Q: What surface does this 71-residue minibinder cover on its target, a TRM5/TYW2-type SAM-dependent methyltransferase domain-containing protein?

Target: MTLKELLKKKLTESELSLIPTSFDIVGSKEKAVAIIDIPKELEGKESLIGKALMKKHKNVKTVLKKLSPIKGVHRTRDYAVITGNKNTEVTHVENGCRFLLDPQIAYFSTRESTERMRIVEKVREGETVMIFFAGVGPFAIEIEKKAKPEKIVAIEINPSAVQYFWKNIKLNKS

Starting binder: MVEIEVHVDPETDEIVAIVRNARDPAEAVRELRRRFPDLYDDRAVRIEITKDEVTRTDRGDGRRIRFRRPR

Modelled complex:
Amino acid sequence: MTLKELLKKKLTESELSLIPTSFDIVGSKEKAVAIIDIPKELEGKESLIGKALMKKHKNVKTVLKKLSPIKGVHRTRDYAVITGNKNTEVTHVENGCRFLLDPQIAYFSTRESTERMRIVEKVREGETVMIFFAGVGPFAIEIEKKAKPEKIVAIEINPSAVQYFWKNIKLNKS
Amino acid sequence: MVEIEVHVDPETDEIVAIVRNARDPAEAVRELRRRFPDLYDDRAVRIEITKDEVTRTDRGDGRRIRFRRPR
Repeated sequence: MTLKELLKKKLTESELSLIPTSFDIVGSKEKAVAIIDIPKELEGKESLIGKALMKKHKNVKTVLKKLSPIKGVHRTRDYAVITGNKNTEVTHVENGCRFLLDPQIAYFSTRESTERMRIVEKVREGETVMIFFAGVGPFAIEIEKKAKPEKIVAIEINPSAVQYFWKNIKLNKS
Repeated sequence: MVEIEVHVDPETDEIVAIVRNARDPAEAVRELRRRFPDLYDDRAVRIEITKDEVTRTDRGDGRRIRFRRPR
């Protein structure tokens, strides 16, 4: 059942045509956050949209509306919580690794997991790897776990992302 | 002869540089710094990971924090 189908009796046909067909979900089976781009014409209906998303996906505990593109030296995006818990910290699983993160604080793309593994697979045991814009640590942690390099040197300017990265190193017990 | 293989993630702009044939990690880091000086930002935090330890260096106060890794 699609988001549009859940909203069919609550929106006009013109409003239904504007409902986004895709959205991102980050987190785990236990707790996840949905991220959606809602057009201006639907601003009066955000609560309805958010509630429908949470009904469709029981593990989604928060729905975030995008308020900006990714911006600034820290590469962050502004959001509004339109439904659910204001605490948006989740644990996301990817390629056998766990990542504590908060989408409101540090950028993470769930859509890049296959591309990340492709690059990780190019690292050989005993090599040194430098990572720029390391974020919450997806490349560093996946490389360390899968390839056993001699050393990883990771560079990140966003201090909140660094805090998560540090925790994620411990979380994966690498 | 030190070789560097570079990958750029087009979605995240993350850069992964793999250094091959360096004698030790210090030589690898020196070569990376020589080849890519513009990617270093004085405000950035550096996290270094080996099999034995993880260290963090905060550029602003120069503090170095480390812990030994469990096996």

A: It covers the target's strands around Met130 and Ala154, plus neighboring helices and loops. All structures and outcomes here are computed predictions, with no lab measurement behind them.

Q: Binder loop residue Thr12 touches target Tyr107, and strand residue Ala17 pairs backbones with target Met130. Evaluate Thr12 to Val with Ala17 to Leu: better, worse or equivalent?

A: Predicted worse. Val12 adds target Ile70 and Arg75, and Leu17 packs against Met130 and Phe132, but binder Glu14 and Ile15 lose target Phe133. The extra bulk may shift the strand.

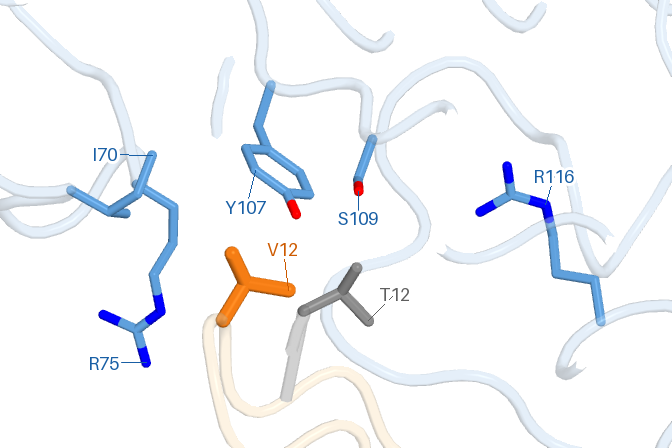
Thr12 to Val near target Ile70, Arg75 and Tyr107, with the old side chain gray, the new orange and target residues blue. In every panel, a dashed line is a polar contact in that particular model; the discussion ignores those that don't recur across predictions.

Q: Binder Thr55, on a strand, grazes target Trp166. Does Thr55 to Ile make the binder less sticky?

A: No, it is predicted to be about equally sticky. Isoleucine also only brushes Trp166, probably too lightly to matter.

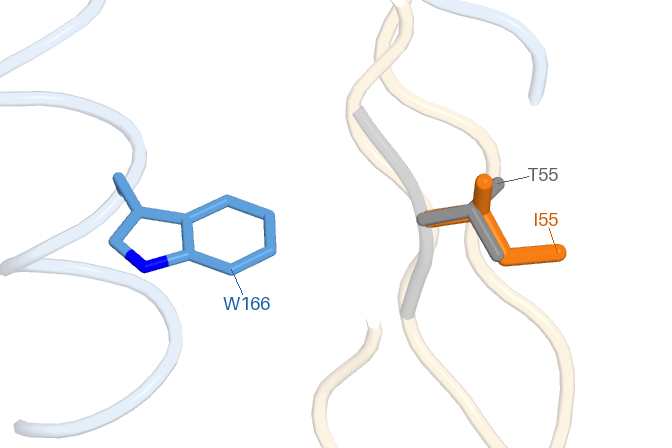
Thr55 to Ile beside target Trp166.

Q: Pro25, in the binder's helix, rests against target Glu150 and Lys151. In what direction, if any, does Pro25 to Ala move binding?

A: Predicted binding stays put. Alanine keeps only Lys151, suggesting the Glu150 contact is dispensable.

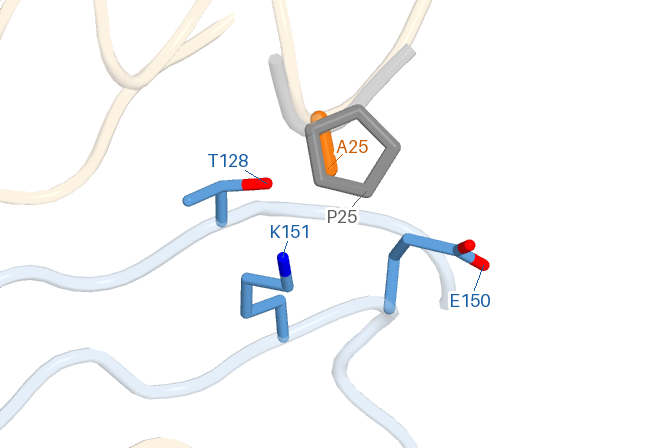
Pro25 to Ala near target Glu150 and Lys151.

Q: Binder Ile49 pairs backbones with target Ile152 and packs against Glu144, Phe165 and Ile169. Imagine Ile49 to Glu: how does affinity compare?

A: Predicted affinity is far lower, and no reliable bound arrangement emerges. The likely cause is a negative charge in a largely hydrophobic site, beside the negative Glu144.

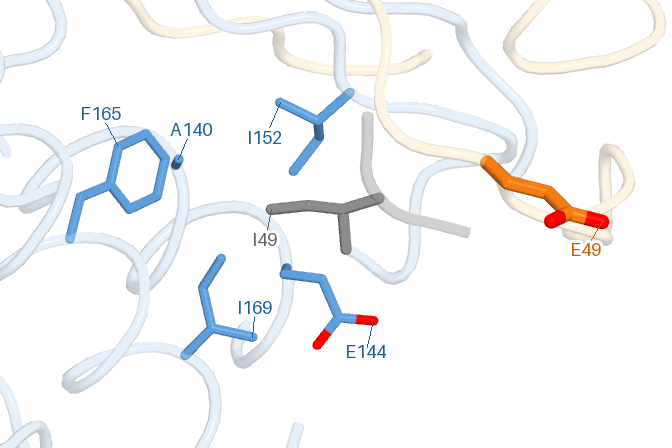
Ile49 to Glu, laid onto the earlier pose, near target Glu144, Phe165 and Ile169.

Q: Binder helix residue Leu32 leans on target Met130. Is Leu32 to Ala better, worse or equivalent?

A: Predicted better, so this becomes the baseline. Alanine still touches Met130. The smaller side chain may let the helix settle more comfortably, though the contacts don't show why.

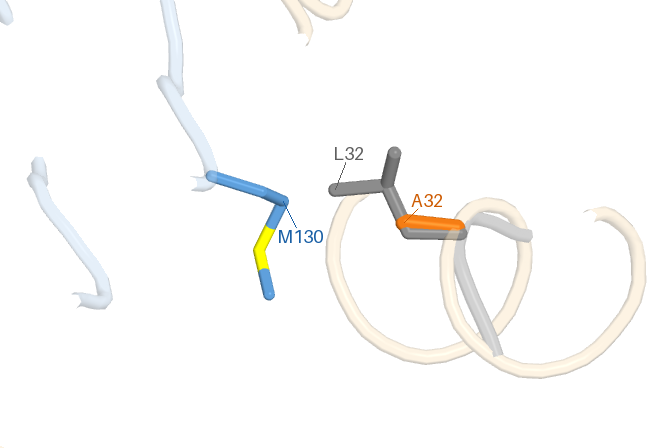
Leu32 to Ala beside target Met130.

Q: Binder loop residue Tyr40 lies against target Met130, Phe132 and Ile155. With Tyr40 to Trp, is the binder less sticky?

A: No, predicted stickiness is much the same. Tryptophan meets the same residues, so this hydrophobic patch seems to accept a larger ring without rewarding it.

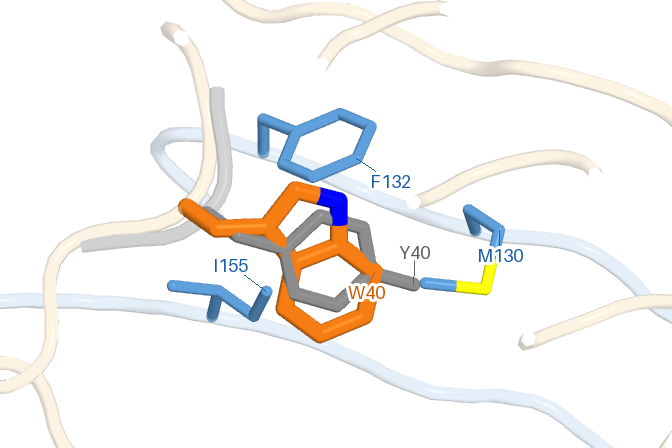
Tyr40 to Trp against target Met130, Phe132 and Ile155.

Q: Binder Asp9, on the first strand, touches the like-charged target Glu112, and Tyr40 covers that same patch. Which way do Asp9 to Gln and Tyr40 to Phe move binding?

A: Upward, by prediction, and both join the baseline. Gln9 meets target Phe139, while Phe40 keeps tyrosine's partners. Relieving charge repulsion and removing a hydroxyl from oily surroundings could each help, but neither is tested alone.

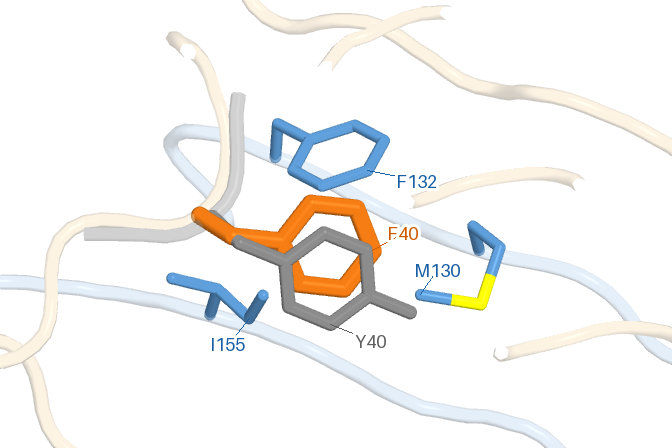
Tyr40 to Phe against target Met130, Phe132 and Ile155.

Q: Binder Ala17 pairs with target Met130, and loop residue Arg69 forms a salt bridge with target Glu144. Imagine Ala17 to Ser with Arg69 to His: how does affinity compare?

A: It is predicted to be far lower, with no dependable pose. Histidine is shorter and mostly uncharged, so it probably forfeits the bridge, and serine brings polarity near hydrophobic residues. Either could be responsible.

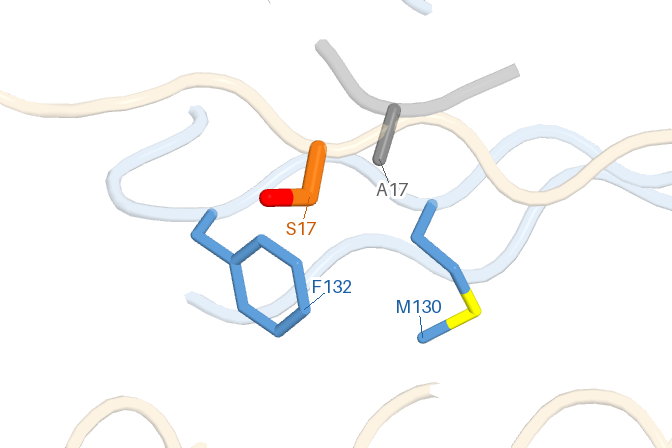
Ala17 to Ser, laid onto the earlier pose, near target Met130 and Phe132.

Q: Binder Pro25 touches target Glu150 and Lys151, loop residue Asp41 skims Ile157, and strand residue Val45 pairs with Glu156 and touches Val162. Evaluate Pro25 to Tyr, Asp41 to Tyr and Val45 to Leu together.

A: Predicted far worse. Tyr25 keeps only Lys151, Tyr41 reaches target Phe133, and Leu45 adds target Pro159. Three larger side chains may strain the fit, but the contacts identify no culprit.

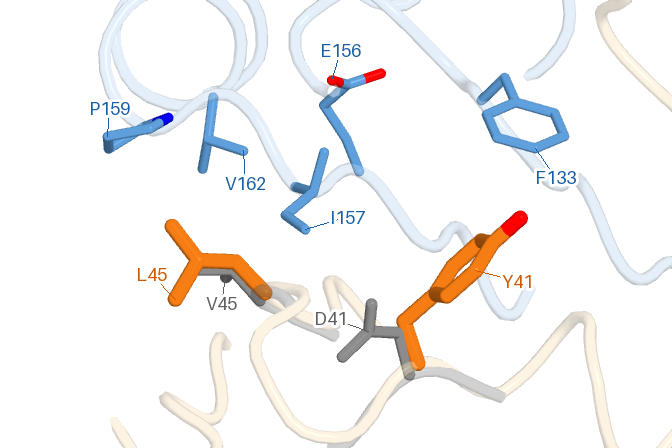
Val45 to Leu and Asp41 to Tyr near target Phe133, Pro159 and Val162.

Q: Binder Ala17 pairs with target Met130, Glu48 forms a salt bridge with Lys151, and Val54 packs against Trp166 and Ile169. Do Ala17 to Ile, Glu48 to Leu and Val54 to Phe make it less sticky?

A: Yes, far less in the prediction. Ile17 adds target Phe132, but Leu48 touches Lys151 without a bridge and Phe54 finds no lasting partner. Those losses may contribute, as may crowding at position 17.

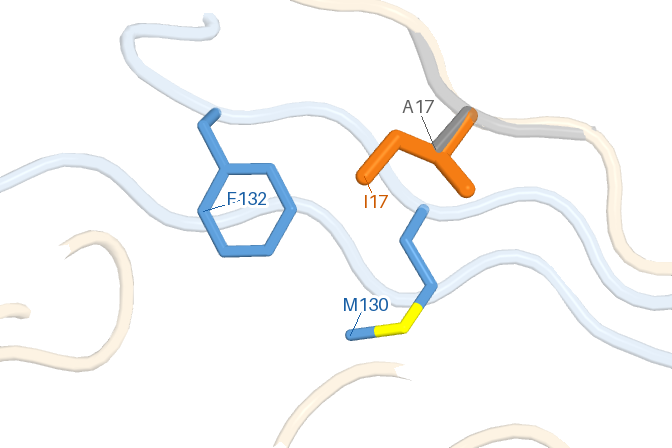
Ala17 to Ile near target Met130 and Phe132.

Q: Binder strand residue Glu14 touches target Ile131, Phe133, Ala134 and Phe139. In what direction does Glu14 to Ala move binding?

A: Neither, by prediction. Alanine keeps only Phe139, while binder Thr12 gains hydrogen bonds to target Glu112. Removing a charge from hydrophobic surroundings may offset the lost packing.

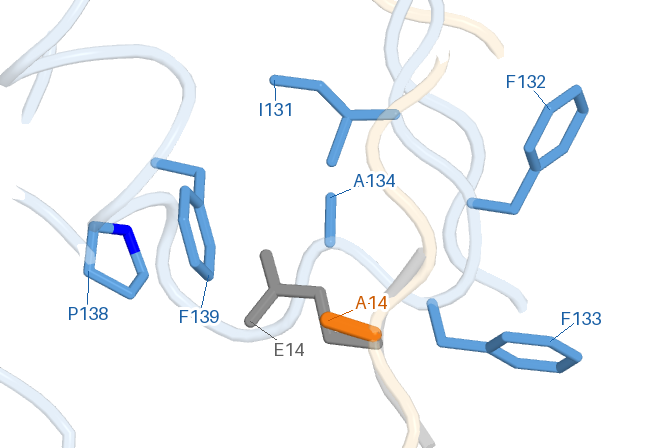
Glu14 to Ala near target Ile131, Phe133 and Phe139.

Q: Binder loop residue Phe36 has no consistent target contact, and Thr55 grazes target Trp166. Imagine Phe36 to Trp with Thr55 to Ile: how does affinity compare?

A: Predicted affinity is roughly unchanged. Trp36 reaches target Phe132 and Ile55 remains marginal, while binder Ile15 loses target Phe133, perhaps an even trade.

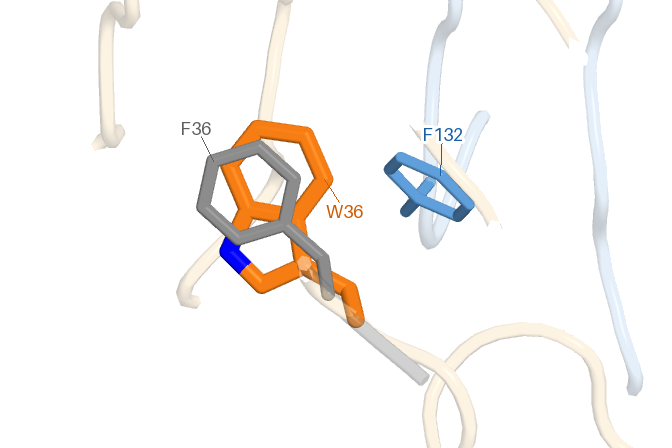
Phe36 to Trp beside target Phe132.

Q: Binder Glu14 still touches target Ile131, Phe133, Ala134 and Phe139, Thr55 grazes Trp166, and loop residue Arg59 has no stable partner. Evaluate Glu14 to Ala, Thr55 to Ile and Arg59 to Leu.

A: Predicted better, and all three enter the baseline. Ala14 touches Phe133, Ile55 hardly meets Trp166, and Leu59 makes no steady contact. Elsewhere, binder His7 gains a hydrogen bond to target Arg118 and binder Glu11 a salt bridge to target Arg77, while binder Asp13 loses its bridge to target Arg75. The first two mutations made little difference separately, so Leu59 or the combination may act indirectly.

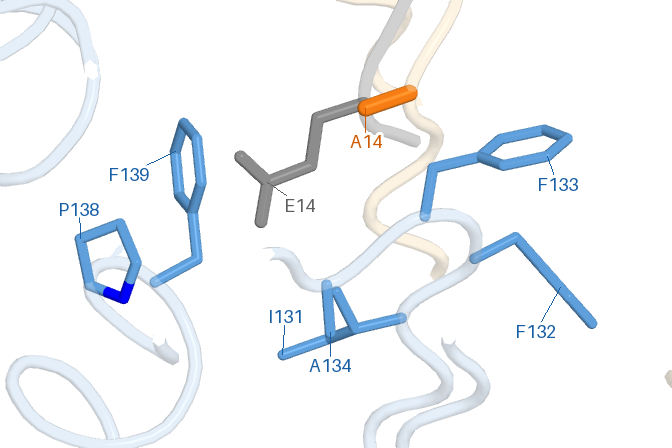
Glu14 to Ala near target Phe132, Phe133 and Phe139.

Q: Binder loop residue Ala44 touches target Ile157, and Val45 pairs with Glu156 and touches Val162. With Ala44 to Leu and Val45 to Trp, is the binder less sticky?

A: Yes, it is predicted to be less sticky. Leu44 adds target Ile155 and Trp45 adds Pro159, but binder Phe40 loses Ile155 and binder Arg43 loses Ile157. The bulkier pair may displace its neighbors.

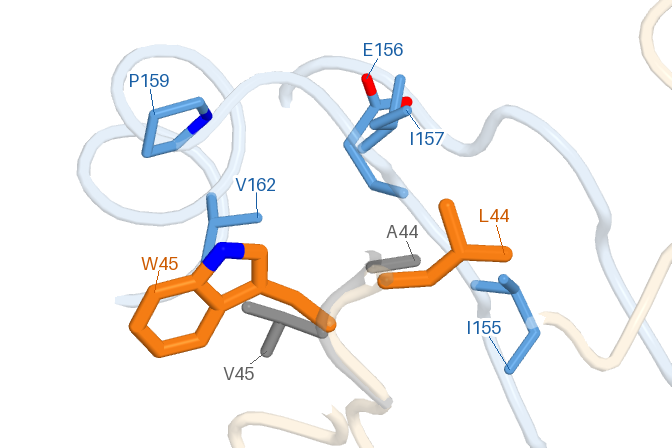
Val45 to Trp and Ala44 to Leu near target Ile155, Ile157 and Pro159.

Q: Binder strand residue Glu5 forms a salt bridge with target Lys122, and Ala14 touches Phe133. Which way do Glu5 to His and Ala14 to Ser move binding?

A: Downward, by prediction. His5 rests against target Ile119 and Lys122 without the bridge, and Ser14 touches target Arg75 instead. Binder His7 and Glu11 also lose hydrogen bonds, so weakened polar contacts may be the cause.

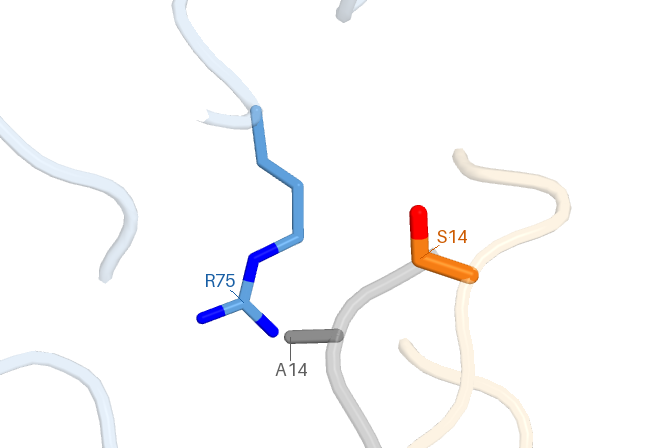
Ala14 to Ser near target Arg75, with the old binder laid onto the new pose.

Q: Binder Ile15 pairs backbones with target Phe132 and packs against it. Imagine Ile15 to Met: how does affinity compare?

A: Predicted affinity is comparable. Methionine preserves both interactions, probably because it is similarly hydrophobic and the pairing uses only backbone atoms.

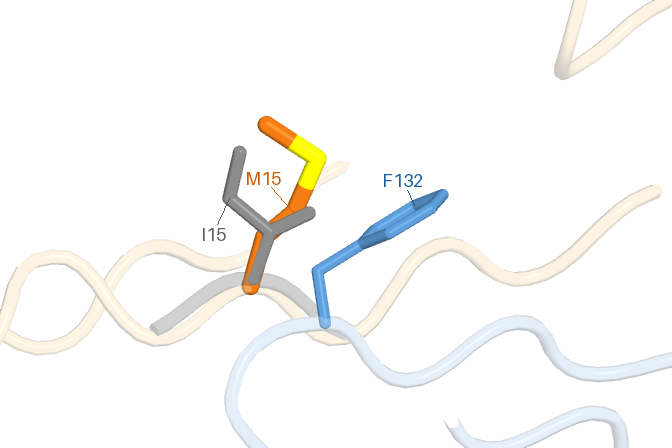
Ile15 to Met beside target Phe132.

Q: Which design is best overall?

A: The one carrying Asp9 to Gln, Glu14 to Ala, Leu32 to Ala, Tyr40 to Phe, Thr55 to Ile and Arg59 to Leu. It is predicted to bind far better than the start, with a confidently modelled interface.

Final binder: MVEIEVHVQPETDAIVAIVRNARDPAEAVREARRRFPDLFDDRAVRIEITKDEVIRTDLGDGRRIRFRRPR

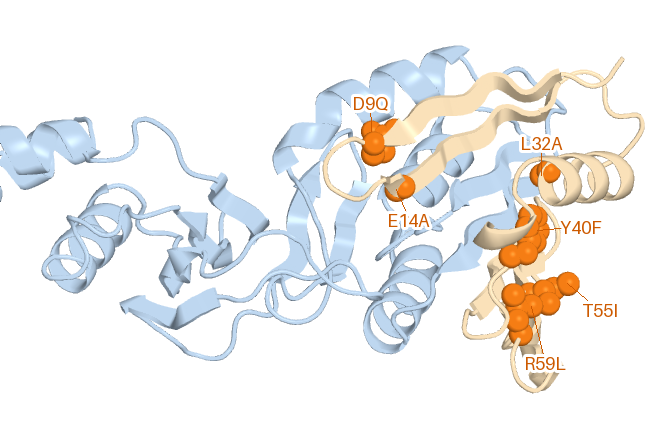
The whole final complex, with the target pale blue, the binder pale orange and side chains that differ from the start as orange spheres.

Q: What does this target want from a binder?

A: The predictions favor two paired strands: binder positions 15, 17 and 19 along target Phe132, Met130 and Thr128, and positions 45, 47 and 49 along target Glu156, Ala154 and Ile152. They favor a hydrophobic residue at 49 facing target Phe165 and Ile169, an aromatic at 40 over Met130 and Phe132, and alanine at 32. Position 15 accepts isoleucine or methionine.

Evidence from combined mutations is less certain. It favors a neutral residue at 9, Val54 against target Trp166, and keeping the salt bridges from binder Glu5, Glu48 and Arg69 to target Lys122, Lys151 and Glu144, respectively.

The clearest thing to avoid is a negative charge at 49. Every variant that replaces binder Ala17 or enlarges Ala44 or Val45 is also predicted to bind worse, although always alongside other mutations. Added contacts alone don't guarantee a better prediction.